The binder covered a patch of a NERD domain-containing protein from unclassified Nocardioides, where strands, a helix and the loop following it presented hydrophobic side chains alongside several acidic ones. Structures and effects alike came from computed predictions of the complex, not from measurement.

Target sequence: MQPLLSKGWVALHDVAWPGRPRASIDHVVFGPGGVFVIRRVGWSGRVDVQDGLLRQNGRTRDKVIGDAAEAARAVAEAMGGVEATAVVCVERDEPIEAWADDVLVCSPSKLVALLASLPETMDEATVARHEHRSPTTLPPSAVPRSMRSGRWWSR

Starting minibinder, 65 residues: MLSREEKLKLIKKIVKQIEKNPENYSMVAQHLAHRGRRAKKRGDDDLYEIIKIILSSFPPLRPFI

Computed backbone of the complex, before any changes:
């Protein structure tokens, strides 16, 4: 799926949220630069991060940030206690890159640039082990996409 | 655990990799700073130390340490 697959990155899509049977995680991406747990949002209007707070048209989106952080912790535990970065990917062309608390808020172009630029901190054998275990540790969601509240997929 | 010599070798390699994309220094440094803070919280002192040394190689972003 992502242009980074030829560089040793693995992308999992529509992942069952560990411990939450009716929820899913849009993407779990891992590779040489680490583990990233990604939620996509297709919000309209102004999106910015001020004083560590994610805002959409002036409204604080604390729940989205909290959910992203919780998803990252759940994935980290499911993968055996790895270090994972929570991401809220705002689906638009304008460059967005900022941190709301410990959650990266970025546009898709900035996320790709980050992953492509990160140094190698996870070796190939470790990436392969996580990929091999992933059908068990991070299975795809069993709930149809149309039946999941607040979830959507951008093309 | 890595020896001191292995840590220094890894740090040099990582700094070289970061230097290949200078337009992304800020974004990479901020990511590493967050990763370091999480490592410190969970007691991974080796990773925390490695990240601090790497970040000190980029003076404009050292305050993120």
């Amino acid at each position: 799926m992502q242009p980074l697959l030829s560089k040793g990155w693995v992308a999992l899509h529509d992942v069952a949220w560990p411990g939450r049977p009716r929820a899913s995680i849009d993407h779990v991406v891992f590779g040489p630069g680490g583990v990233f747990v990604i939620r996509r949002v297709g919000w309209s209007g102004r999106v910015d991060v001020q004083d560590g707070l994610l805002r959409q048209n002036g409204r604080t989106r604390d729940k989205v940030i909290g959910d992203a952080a919780e998803a990252a912790r759940a994935v980290a535990e499911a993968m055996g206690g790895v270090e994972a970065t929570a991401v809220v990917c705002v689906e638009r062309d304008e460059p967005i890159e900022a941190w709301a608390d410990d959650v990266l808020v970025c546009s898709p172009s900035k996320l790709v640039a980050l992953l492509a630029s990160l140094p190698e901190t996870m070796d190939e054998a470790t990436v392969a082990r996580h990929e091999h275990r992933s059908p068990t540790t991070l299975p795809p969601s069993a709930v149809p996409r149309s039946m999941r509240s607040g979830r959507w997929w951008s093309r | 655990m890595l020896s001191r010599e292995e840590k220094l070798k890894l740090i040099k390699k990582i700094v070289k990799q970061i230097e290949k994309n200078p337009e992304n220094y800020s974004m990479v440094a901020q990511h590493l700073a967050h990763r370091g803070r999480r490592a410190k919280k969970r007691g991974d002192d080796d990773l925390y130390e490695i990240i601090k040394i790497i970040l000190s190689s980029f003076p404009p972003l050292r305050p993120f340490i």

The binder's first helix lay against target loop residues Pro119 and Glu120. Its second helix crossed target Trp99, Leu114 and Leu118 and reached the acidic Glu83 and Asp102. Each round mutated the parent, meaning the best binder so far, and was compared with it.

## Round 1: Val28

Mutating valine 28 to threonine was predicted to destabilize the complex greatly. In the parent, this second-helix valine rested against target Ser117. Threonine has a similar shape but replaces a methyl group with a hydroxyl, so polarity may have been the problem. The mutant could not be placed reliably on the target.

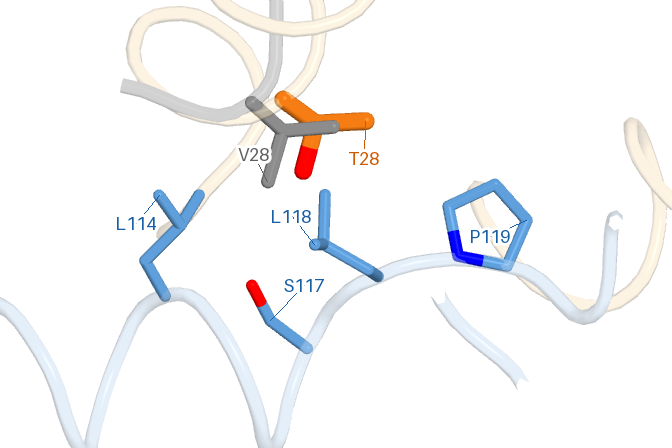
Valine 28 to threonine, with the old side chain gray, the new one orange, and target Leu114, Ser117, Leu118 and Pro119 blue. Throughout, dashed lines are the polar contacts of just the one model drawn; the text counts only contacts that most of the models share.

## Round 2: Ile14 and Met27

Isoleucine 14 to lysine, combined with methionine 27 to isoleucine, ranked worse. In the first helix, Lys14 still touched target Pro119 and added a hydrogen bond to the Ala116 backbone. In the second, Ile27 exchanged target Ala113 for Leu104 and Lys110. Binder Gln17 lost its hold on the target loop, which may have outweighed these gains, although neither mutation could be blamed individually.

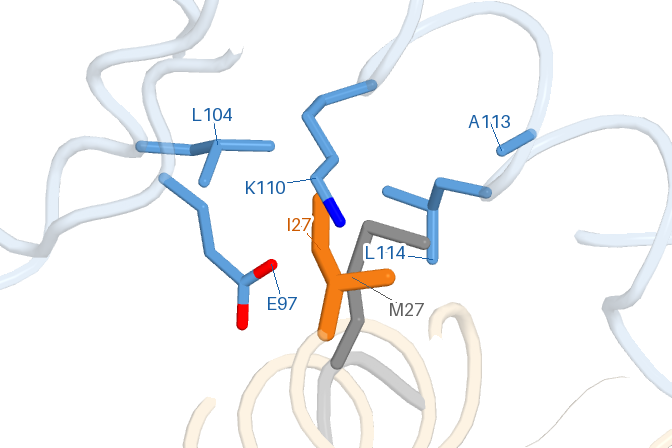
Methionine 27 to isoleucine, with target Glu97, Leu104, Lys110, Ala113 and Leu114.

## Round 3: Gln17

The design carrying glutamine 17 to leucine ranked far worse. This first-helix glutamine had lain against target Pro119 and Glu120 and hydrogen-bonded to the Glu120 backbone. Leucine's side chain cannot form that bond, a possible reason why no dependable arrangement of the complex emerged.

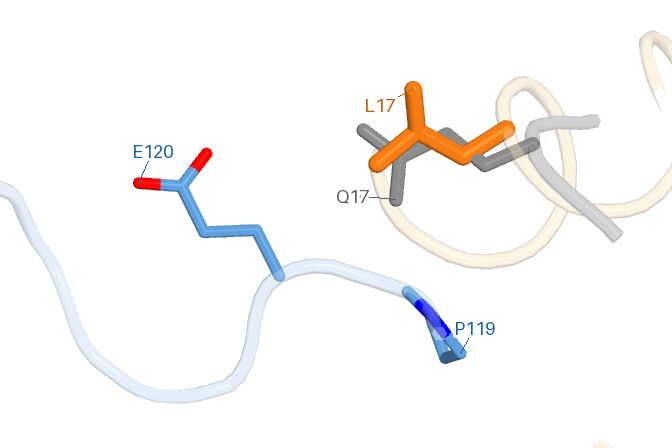
Glutamine 17 to leucine, beside target Pro119 and Glu120.

## Round 4: His34

Histidine 34 to asparagine was predicted to stabilize the complex and was carried forward. The second-helix histidine had touched target Trp99 and hydrogen-bonded to Asp102, whereas asparagine simply rested against Asp102. Binder Met27 gained packing and a backbone hydrogen bond with target Trp99, so the benefit may have come from a shift in the surrounding interface.

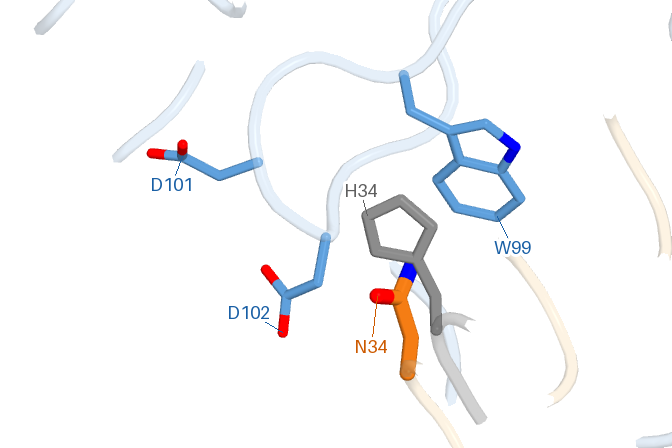
Histidine 34 to asparagine, with target Trp99, Asp101 and Asp102.

## Round 5: His31 and Asn34

Together, histidine 31 to isoleucine and asparagine 34 to histidine ranked worse. Ile31, in the second helix, kept target Trp99 and Leu118 but traded Phe36 for Leu114. His34 returned to target Trp99, while binder Met27 lost its contacts there. Undoing the previous mutation could have explained the decline, leaving the effect of Ile31 uncertain.

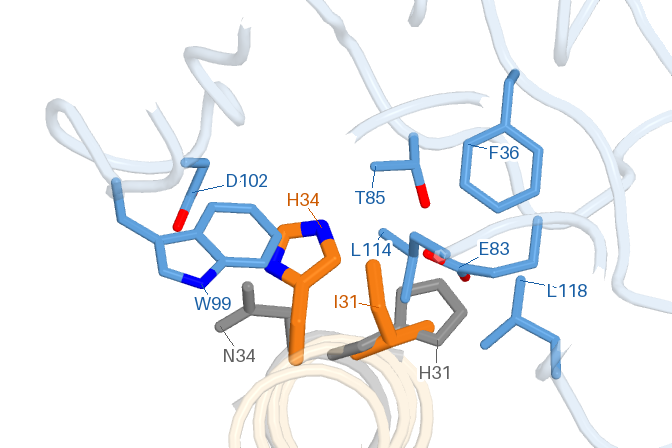
Histidine 31 to isoleucine and asparagine 34 to histidine, with target Phe36, Trp99, Asp102, Leu114 and Leu118.

## Round 6: Gln30

Changing glutamine 30 to glutamate was predicted to destabilize the complex. Both side chains leaned on target Trp99 from the second helix, but binder Met27 lost contact with target Leu114. An added negative charge plausibly suited this already acidic surface poorly.

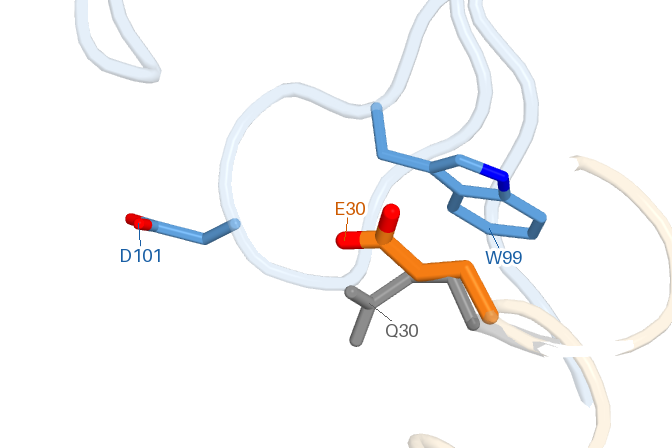
Glutamine 30 to glutamate, near target Trp99 and Asp101.

## Round 7: Val28

Valine 28 to threonine, now in the Asn34 parent, again ranked far worse. Valine had only grazed target Leu114, Leu118 and Pro119. Threonine settled against Leu118, while binder Arg35 lost its bonds to target Gly33 and Glu83. The repeated result suggested that a hydroxyl was poorly accommodated among these nonpolar neighbors.

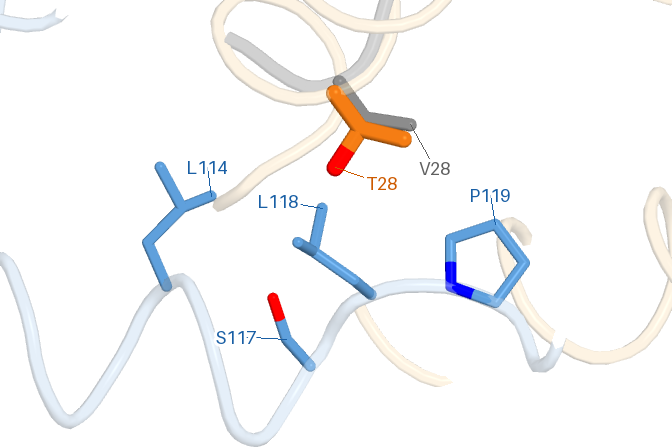
Valine 28 to threonine, among target Leu114, Ser117, Leu118 and Pro119.

## Round 8: Gln17

For glutamine 17 to aspartate, the prediction was a strongly destabilized complex. The binder's position was too uncertain to assign contacts. Being shorter and negatively charged, aspartate probably could not reproduce glutamine's bond to the target Glu120 backbone, and that residue's side chain may have repelled it.

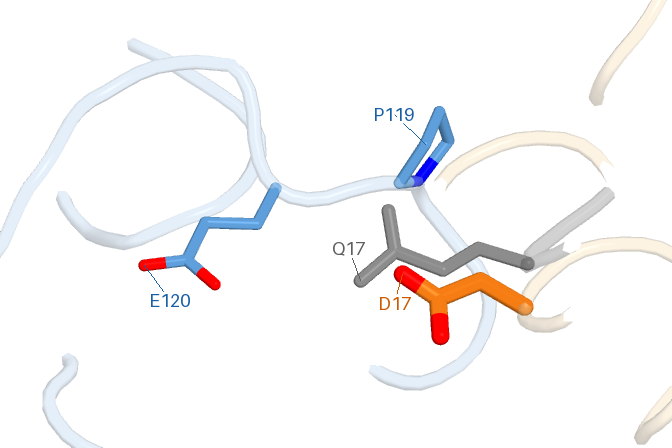
Glutamine 17 to aspartate, beside target Pro119 and Glu120.

## Round 9: Gln17

Glutamine 17 to tyrosine also ranked far worse. Tyrosine hydrogen-bonded to the target backbone at Ala116 and Leu118 instead of Glu120, and binder Ile18 came away from target Pro119. Taken with leucine and aspartate, this suggested that the site favored glutamine's particular reach and amide group.

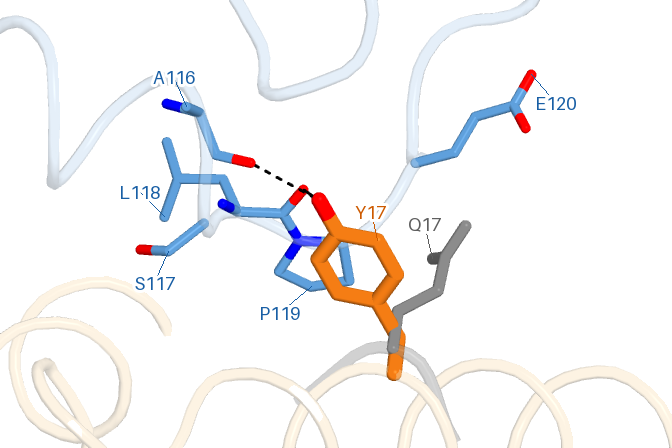
Glutamine 17 to tyrosine, with target Ala116 through Glu120.

## Round 10: Lys13

Mutating lysine 13 to glutamate was predicted to destabilize the complex severely. The first-helix lysine had formed a salt bridge with target Glu120, whereas glutamate made no lasting target contact. Binder Arg35 also lost its bonds to target Gly33 and Glu83. Reversing the charge probably turned an attraction into a repulsion.

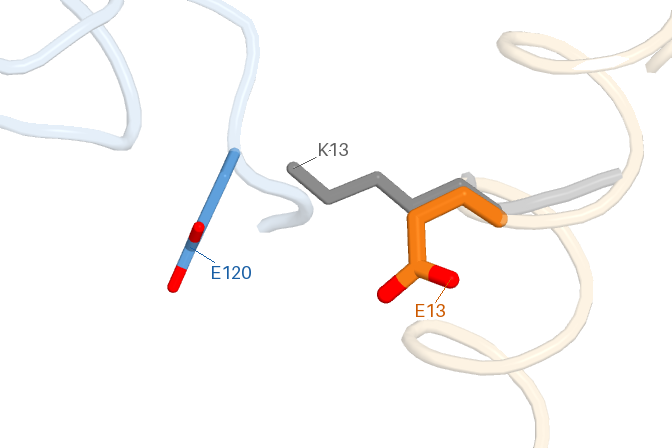
Lysine 13 to glutamate, with target Glu120.

## Round 11: Leu10

Leucine 10 to phenylalanine left the ranking essentially unchanged, and the parent was retained. This first-helix leucine had only brushed target Glu120, while the larger ring reached Thr121. The added contact brought no evident advantage.

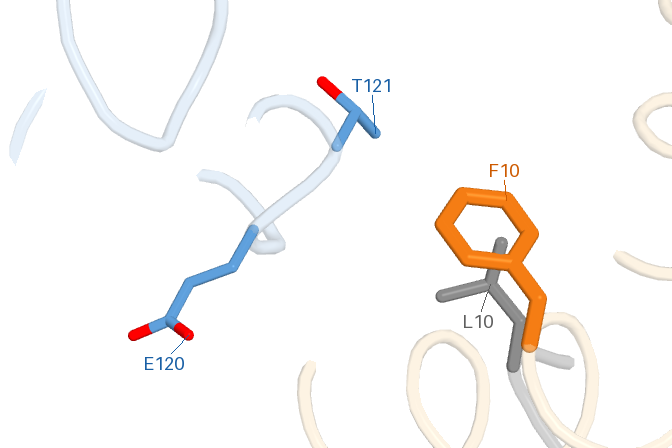
Leucine 10 to phenylalanine, near target Glu120 and Thr121.

## Round 12: Ile14 and Arg42

With isoleucine 14 to tryptophan and arginine 42 to tyrosine, the design ranked better and became the parent. Isoleucine had touched only target Pro119, but tryptophan spread across Pro119, Glu120 and Thr121 and hydrogen-bonded to the Glu120 backbone. In the second helix, Tyr42 gave up arginine's contact with target Glu83 and scarcely reached Arg73 and Ala76. The broad indole ring seemed the likelier contributor, but the mutations were not tested separately.

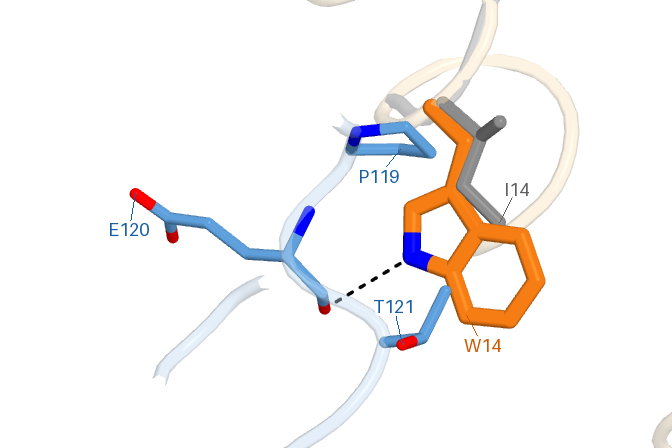
Isoleucine 14 to tryptophan, with target Pro119, Glu120 and Thr121.

## Round 13: Asn34

Asparagine 34 to phenylalanine was predicted to stabilize the complex and was kept. The ring retained contact with target Asp102 and added Thr85 and Trp99. Binder His31 gained a hydrogen bond to target Thr85, although binder Arg35 lost its salt bridge to target Glu83. Because histidine had also touched Trp99 yet ranked below asparagine, the gain probably reflected broader, nonpolar packing rather than a ring as such.

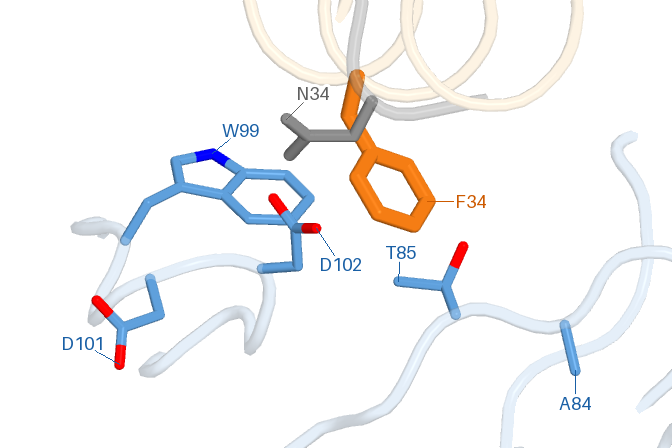
Asparagine 34 to phenylalanine, with target Thr85, Trp99 and Asp102.

## Round 14: Asn21 and Arg35

Pairing asparagine 21 to leucine with arginine 35 to lysine gave a design that ranked far worse. Asn21, in the binder's connecting loop, had touched target Ser117, while second-helix Arg35 had hydrogen-bonded to target Thr121 and the Gly33 backbone. Lysine may have been unable to span both partners, but with two mutations and no trustworthy placement, the cause remained open.

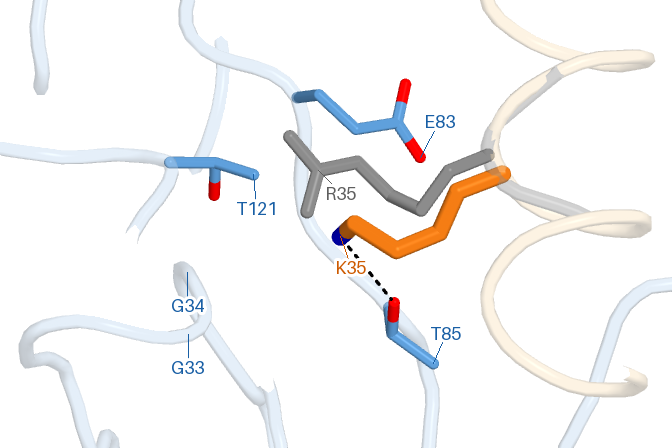
Arginine 35 to lysine, with target Gly33, Glu83, Thr85 and Thr121.

## Round 15: Arg35

Arginine 35 to glutamine alone was predicted to destabilize the complex greatly. Glutamine kept the hydrogen bond to target Thr121 but not the one to Gly33, and binder Arg38 lost its salt bridge with target Glu83. Arginine's long side chain, with several hydrogen-bond donors, appeared better suited to linking the two target loops.

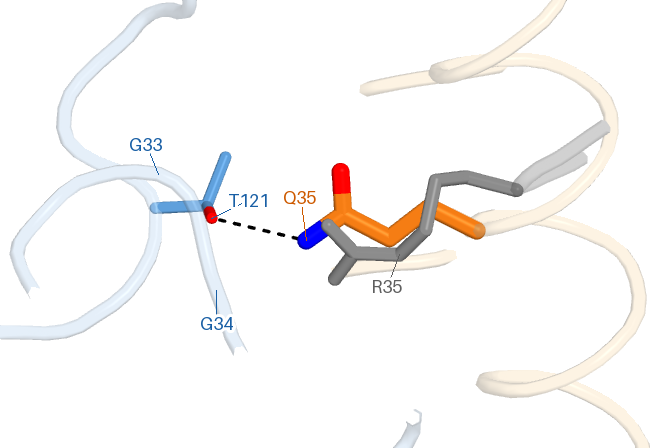
Arginine 35 to glutamine, with target Gly33, Gly34 and Thr121.

## Round 16: Asn21 and Tyr42

Asparagine 21 to methionine, together with tyrosine 42 to leucine, ranked worse. Met21 kept target Ser117 and added Ala116, while Leu42 lacked even tyrosine's glancing contact with target Glu83. Binder Gln17 lost a hydrogen bond to target Glu120, and the salt bridge with target Glu83 passed from binder Arg38 to Arg35. Either mutation could have been responsible.

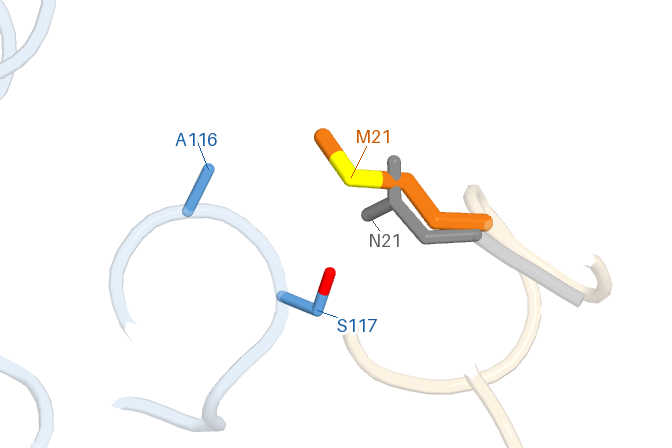
Asparagine 21 to methionine, beside target Ala116 and Ser117.

The best design overall came from round 13. It carried isoleucine 14 to tryptophan, histidine 34 to phenylalanine and arginine 42 to tyrosine, ranked far better than the starting design, and had a confidently predicted interface.

Final sequence: MLSREEKLKLIKKWVKQIEKNPENYSMVAQHLAFRGRRAKKYGDDDLYEIIKIILSSFPPLRPFI

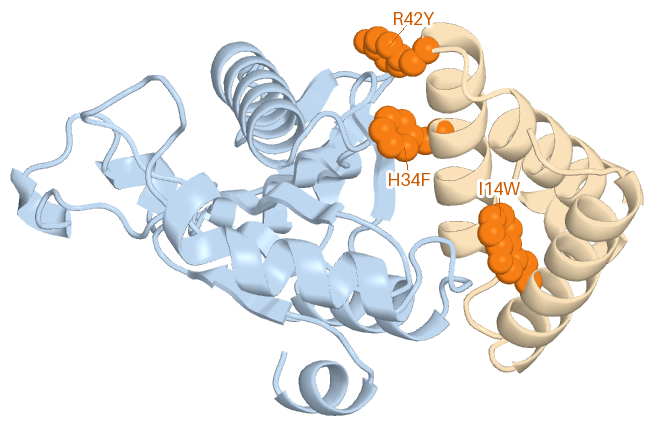
The whole final complex, with the target pale blue, the binder pale orange, and side chains that differ from the start as orange spheres.

On the binder's first helix, the predictions favored a grip on the target's Pro119 to Thr121 loop. This meant a positive charge at position 13, glutamine at 17 to bond with the backbone and, on evidence shared with Tyr42, a broad tryptophan at 14.

On the second helix, they favored nonpolar valine at 28, phenylalanine at 34 against target Thr85 and Trp99, and arginine at 35 linking target Gly33 and Thr121. Binder Met27 and His31 covered the hydrophobic surface, while Arg37 and Arg38 paired with target Asp102 and Glu83, although none of these four was tested alone. The changes to avoid, according to the predictions, were acidic residues at binder positions 13, 17 or 30, threonine at 28, and replacements that sacrificed the bonds from Gln17 or Arg35 to the target backbone.